Redesigning a minibinder against a DUF86 domain-containing protein

The surface covered by the binder lay on a DUF86 domain-containing protein from Thermoactinomycetaceae. It was formed by the target's amino-terminal segment, a loop bearing both hydrophobic and charged side chains, and neighboring helices carrying acidic residues. The binder was a helical miniprotein of 89 residues. Binding was never measured, and every structure and outcome described here was computed.

Target sequence: MIYDVDTERIEIQLDYLEQCIRVMQETLEDLTQKPGLVSFFAASRAVHIAVECVIDVGSVMIDGFIMRDPGGYLDIIDILEDEQVVPSDGTGRLKEWVRLRDRLVRRYHEVDHEELASHLKDIGVFTAYTDWVRDYLTRELGPAYPKRKEGSR

Starting binder sequence: DDEEEDKELKELYKKIKKEFKKIKKKKDKKKNEFYFNAVNRLLNRYKRFLKDLKKFKKKGKKKKAKKTRKKIHRLYIRLRILLEILKSN

The predicted pose of the binder on its target:
Amino acid sequence: MIYDVDTERIEIQLDYLEQCIRVMQETLEDLTQKPGLVSFFAASRAVHIAVECVIDVGSVMIDGFIMRDPGGYLDIIDILEDEQVVPSDGTGRLKEWVRLRDRLVRRYHEVDHEELASHLKDIGVFTAYTDWVRDYLTRELGPAYPKRKEGSR
Amino acid sequence: DDEEEDKELKELYKKIKKEFKKIKKKKDKKKNEFYFNAVNRLLNRYKRFLKDLKKFKKKGKKKKAKKTRKKIHRLYIRLRILLEILKSN
């Protein structure tokens, strides 16, 4: 094998990210129609974990493909752009989510329902991220990247 | 000695580039496009890391320089694997 990339870990994290996306989609409807603390906490946790999945996948790729060392979460996104994993119009969108995650962890009382709902309008970048990563793995690993499934998960 | 190792890393880069140039003359580009692109990408990373290594040494960043040397060694191993695949194709 040309690269030592942990594709099993990447796929596990991308599958979990997809679960977070589903929770974010469900809670967006609740947050706009009948906001409450249960929906807010569910959405906040889903966002937090979604960002962790994005970052963990990025870190595994950086190590396995022998990319430059990151200086932090935001720099992981920059490295992925530099290596053409993430397109330039996706970098800023992912960074906004990384910044929100930091606030949800460190200054959670400053994020209200309206602000969270406004960010949830761009859940689509997480779906795009899964496609970008899998496309990159296909291009760079070729036959060494086994097709995961014929159907959908 | 770090200076002797760094000199060797630069010489290995030049040797691999020269070897790859010879392979490109002998092998069909379209048939081997995937591997040619991989070698070029890894050679570009190797060159970038050699520049980073020089910069970190100048700034006295010993820990970052050590990490960069380790990444260069890992890149060299992958480049050797790619070149052996290309020779056998």

The starting binder met this surface with its second and third helices. Its Phe34, Tyr35, Leu42, Arg78 and Leu82 gathered around Ile2 and Tyr3 of the target, while its Phe49, Lys71, Arg74 and Leu75 surrounded Ile66 in the target loop. Each variant was built from the best design so far, called the reference, and compared with it.

The first variant combined K71T and L75F in the third helix, and the pair was computed to be strongly unfavorable. Binder Lys71 had rested against target Ile66, hydrogen-bonded to the backbone of Met67 and formed a salt bridge with Asp69. Binder Leu75 had also touched Ile66. Threonine lacks the reach and charge of lysine, and phenylalanine needs more room than leucine, so either change could have been responsible. The variant could not be placed reliably on the target and was discarded.

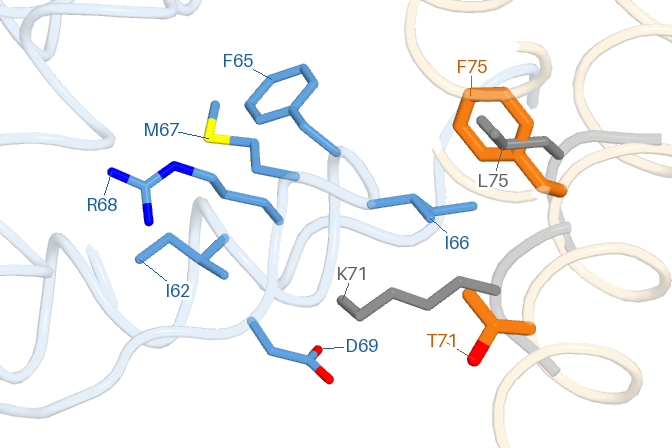
K71T and L75F beside target Ile66, Met67 and Asp69, with old side chains in gray, new ones in orange and target residues in blue. The close-ups each come from a single predicted structure, whose polar contacts are dashed; some don't hold up in repeat predictions, and the text doesn't count them.

The change L42K, in the second helix, was disfavored by the calculation. Leucine had lain against target Tyr3. Lysine kept that contact and added a hydrogen bond to it, while binder Arg78 gained contacts with target Tyr3, Gly64 and Ile66. The cost of partly shielding a charge from water may have outweighed these additions, and Leu42 was retained.

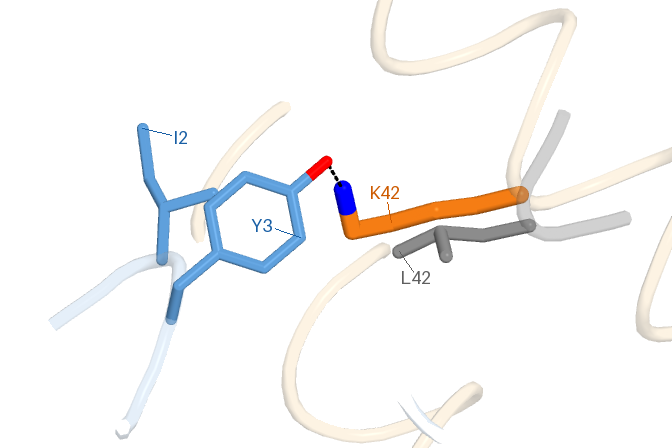
L42K beside target Ile2 and Tyr3.

With L75F alone, the binder was predicted to bind far more weakly. Again no reliable bound arrangement emerged, so the new contacts were unknown. The aromatic ring plausibly did not fit where leucine had met target Ile66. This change was sufficient to account for the first variant's result, leaving the effect of K71T unresolved. The starting design remained the reference.

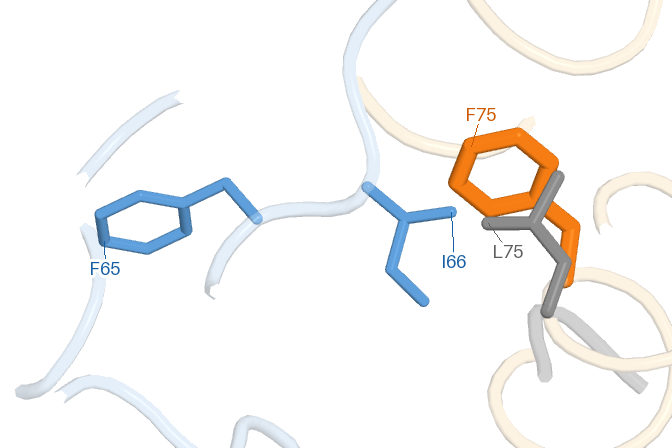
L75F beside target Phe65 and Ile66.

The change R41K, in the second helix, was computed to be favorable. Like arginine, lysine lay against target Glu140 and formed a salt bridge with it, preserving the charge pairing with a smaller end group. Elsewhere, binder Arg78 gained contact with target Tyr3, and binder Arg45 lost its hydrogen bond to target Tyr136. These exchanges did not clearly explain the gain. The variant became the reference.

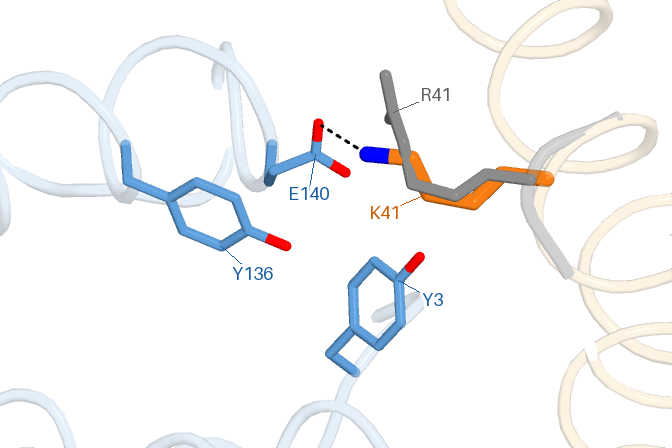
R41K with target Tyr3, Tyr136 and Glu140.

In the third helix, R74F was predicted to be very harmful. Arginine had formed a salt bridge with target Asp63, hydrogen-bonded to that residue's backbone and leaned against Ile66. Phenylalanine could supply neither polar interaction and only grazed Ile66, and binder Arg78 lost its contact with target Tyr3. The site appeared to need both the reach and the charge of Arg74, which was kept.

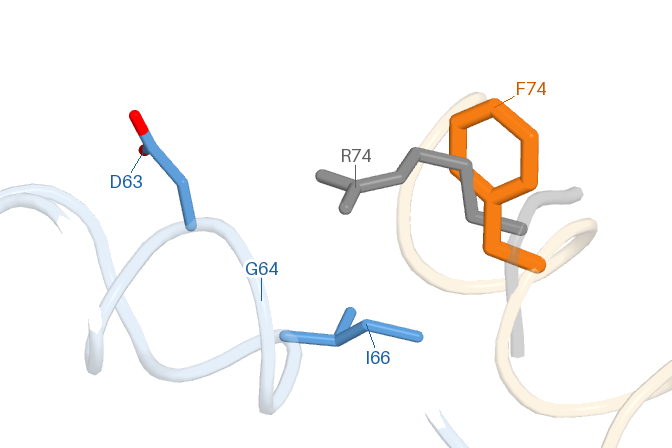
R74F with target Asp63, Gly64 and Ile66.

The variant carrying F34Y, in the second helix, was predicted to bind about as tightly as the reference. Phenylalanine had touched target Ile2, Glu140, Leu141 and Gly142. Tyrosine held on to Ile2 and Glu140, exchanging the other contacts for a hydrogen bond to the Glu140 backbone. The trade seemed to be even, and the change was not adopted.

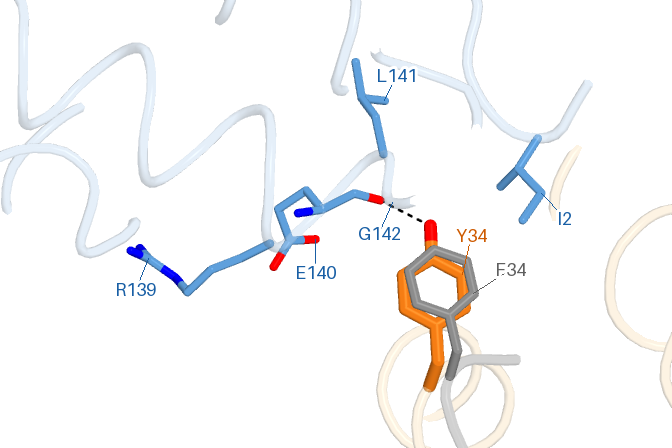
F34Y among target Ile2, Glu140, Leu141 and Gly142.

The change L82S, in the third helix, was favored by the calculation. Leucine had pressed against target Ile2, which the small serine scarcely reached. However, binder Ala38 now met Ile2, and binder Arg78 gained a hydrogen bond to the backbone of target Met1. Removing bulk may have let the target's amino terminus settle more closely against the binder. The new reference carried R41K and L82S.

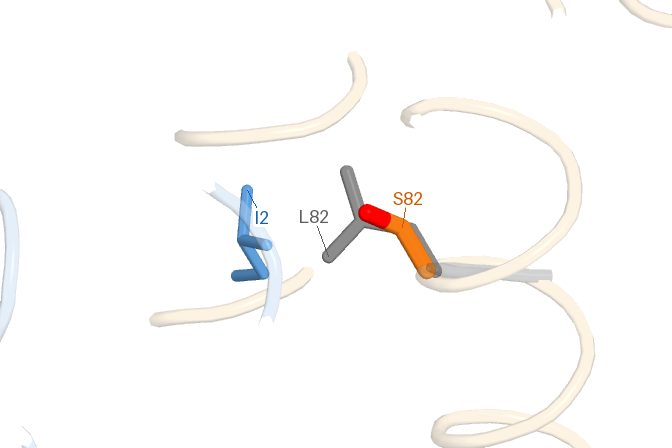
L82S beside target Ile2.

Made together, R45Q in the second helix and K71R in the third were expected to hurt. Binder Arg45 had formed a salt bridge with target Glu83 and a hydrogen bond to the backbone of Phe65, whereas the shorter, neutral glutamine only brushed Glu83 and the target loop. Binder Phe34 also lost contact with target Ile2. Arginine at position 71 reproduced the interactions of lysine, making R45Q the likelier cause, although this variant could not separate the two. Neither was kept.

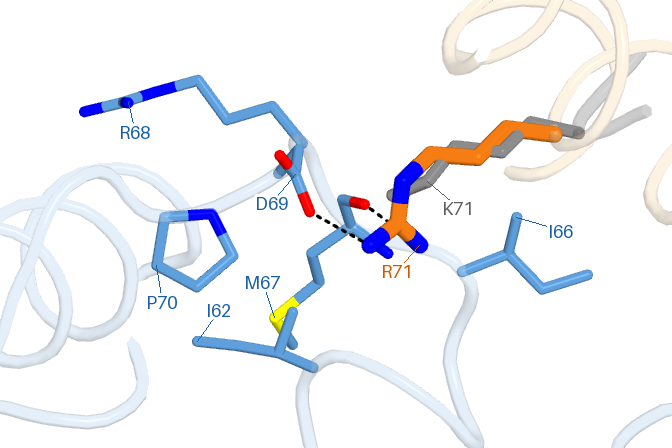
K71R beside target Ile66, Met67, Arg68 and Asp69.

The change A38Y, in the second helix, was strongly disfavored by the calculation. Alanine had touched target Ile2. Tyrosine contacted both Ile2 and Tyr3 and hydrogen-bonded to the Ile2 backbone, but binder Leu42 lost its contact with Tyr3, and binder Arg78 its bond to target Met1. The large ring probably made its contacts at its neighbors' expense, and the reference stood.

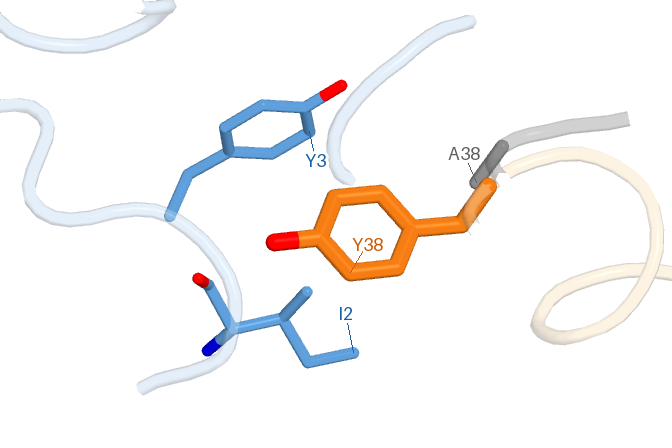
A38Y beside target Ile2 and Tyr3.

A variant combining K7A and L42M was predicted to bind more tightly. Binder position 7, in the first helix, made no lasting contact with the target as either lysine or alanine. At position 42, leucine had touched target Tyr3, and methionine reached Ile2 as well. Binder Arg45 gained a hydrogen bond to Tyr3, while binder Ala38 drew back from Ile2. A flexible, uncharged side chain may have suited this hydrophobic patch, consistent with the earlier result for lysine, but neither change was tested alone. Both entered the reference.

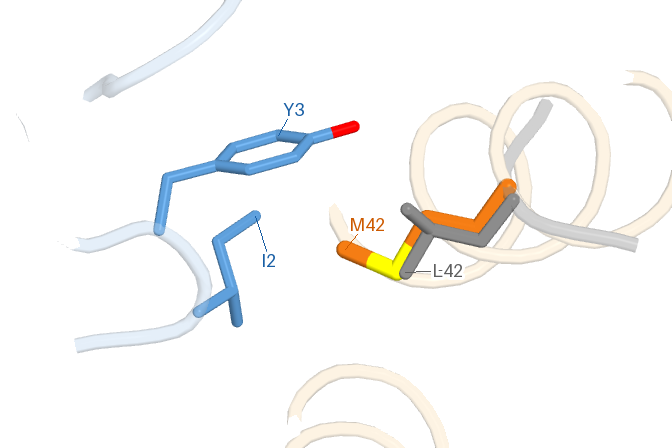
L42M beside target Ile2 and Tyr3.

The change A38D was computed to be highly unfavorable. In this reference, alanine only skimmed target Ile2 and Tyr3. Aspartate lay against Ile2 but brought a negative charge close to target Glu140. Binder Phe34 lost contact with Ile2, and binder Arg78, though now touching target Asp4, lost its hydrogen bonds to the backbone of Met1 and Ile2. Repulsion probably contributed, and the similar outcome with tyrosine suggested that space was also limited. Ala38 was retained.

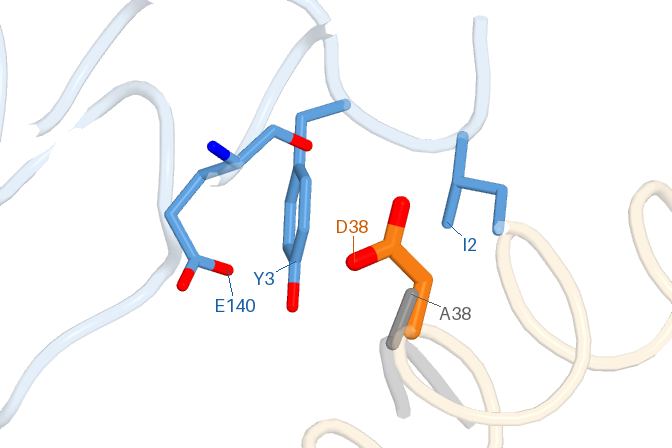
A38D with target Ile2, Tyr3 and Glu140.

The pair K71R and I81K, both in the third helix, was predicted to be harmful. Arginine at position 71 kept lysine's interactions with the target loop and added close contact with its Arg68 and Asp69. Binder Ile81 had lightly touched target Met1, whereas lysine there found no steady partner. Binder Lys67 gained a salt bridge with target Asp69, and binder Ala38 regained target Ile2. The contacts, mostly gains, did not account for the result, and the variant was set aside.

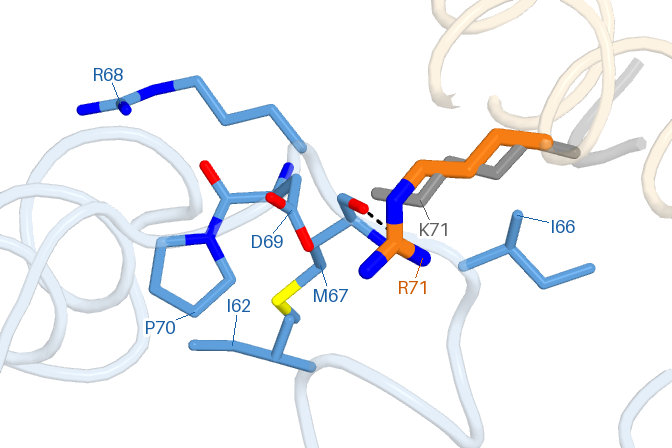
K71R with target Ile66, Met67, Arg68 and Asp69.

In the second helix, F49Y was expected neither to help nor to hurt. Phenylalanine had spread across target Ile66, Met67 and Arg68. Tyrosine stayed against Ile66 and hydrogen-bonded to the backbone of Ile66 and Arg68, and binder Ala38 again met target Ile2. As at binder position 34, polar bonding apparently offset lost packing without surpassing it. The reference kept Phe49.

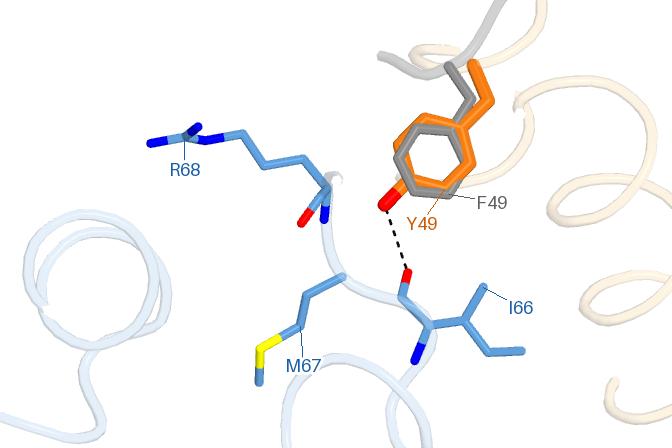
F49Y beside target Ile66, Met67 and Arg68.

The change R48W, in the same helix, was predicted to be harmless but of no benefit. Arginine had formed a salt bridge with target Glu83, and tryptophan made no persistent contact with the target. That bridge therefore seemed dispensable, perhaps because binder Arg45 also paired with Glu83. The reference was unchanged.

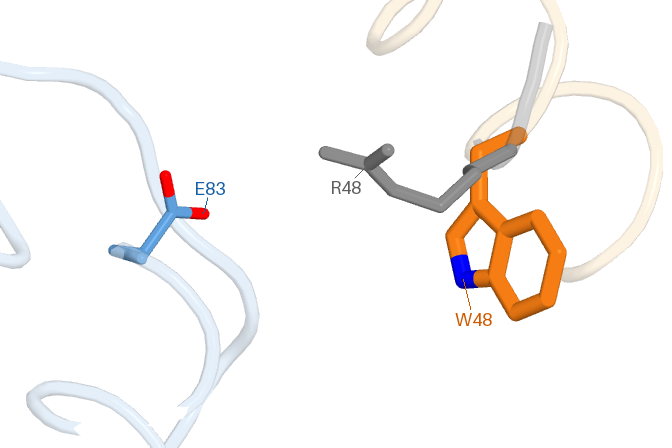
R48W near target Glu83.

With K67R, in the third helix, predicted binding stayed about the same. Lysine had hardly reached target Asp69, and arginine formed a salt bridge with it. Binder Lys71 already engaged that carboxylate, so another positive partner may have had little to add. The change was not carried forward.

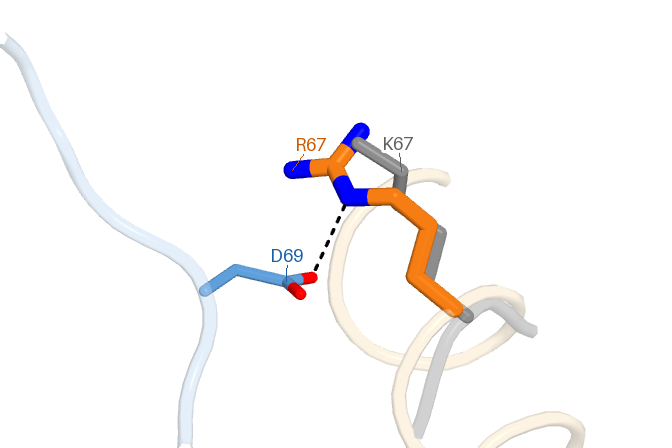
K67R near target Asp69.

The variant with I81K alone was predicted to bind more weakly. Isoleucine's faint contact with target Met1 disappeared, and binder Ala38 gained contact with target Ile2. Such small differences explained little, although a charge may have been unwelcome near the target's amino terminus. This change was enough to account for the outcome of its earlier pairing with K71R, and Ile81 was retained.

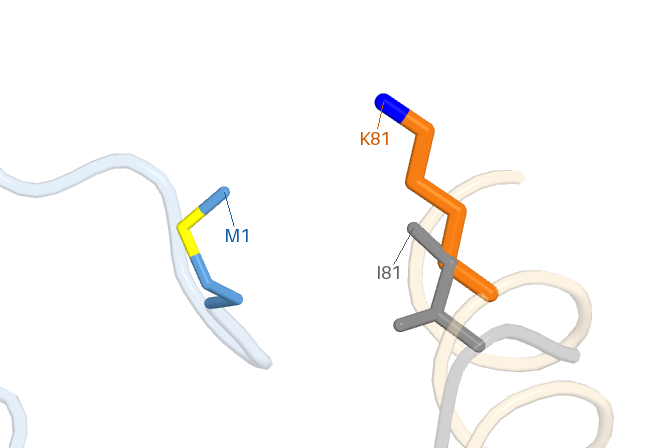
I81K near target Met1.

The best design overall carried K7A, R41K, L42M and L82S. It was strongly favored by the calculation over the starting design, and its interface was predicted with confidence.

Final binder sequence: DDEEEDAELKELYKKIKKEFKKIKKKKDKKKNEFYFNAVNKMLNRYKRFLKDLKKFKKKGKKKKAKKTRKKIHRLYIRLRISLEILKSN

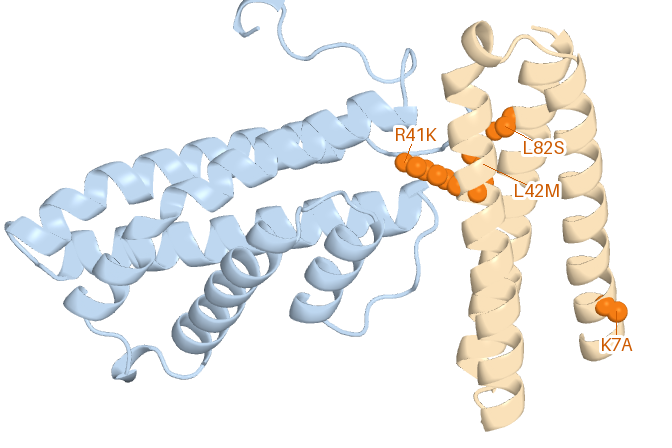
The final complex, with the target in pale blue, the binder in pale orange and the side chains changed by K7A, R41K, L42M and L82S as orange spheres.

Taken together, the predictions favored a binder that enclosed the target's Ile2, Tyr3 and Ile66 and met the surrounding acidic residues with positive charge. Around the target loop, this meant leucine at binder position 75, phenylalanine or tyrosine at 49, and arginine at 74 to engage target Asp63. The favored design also paired its Lys41 with target Glu140, its Arg45 with Glu83 and its Lys71 with Asp69, although positions 45 and 71 were never changed alone. At the target's amino terminus, the preferred arrangement had aromatic rings at binder positions 34 and 35, small side chains at 38 and 82, hydrophobic ones at 42 and 81, and Arg78 bonded to the target backbone. The predictions disfavored phenylalanine at 74 or 75, bulk or negative charge at 38, and lysine at 42 or 81, and they gave no consistent reward for simply adding hydrogen bonds or salt bridges.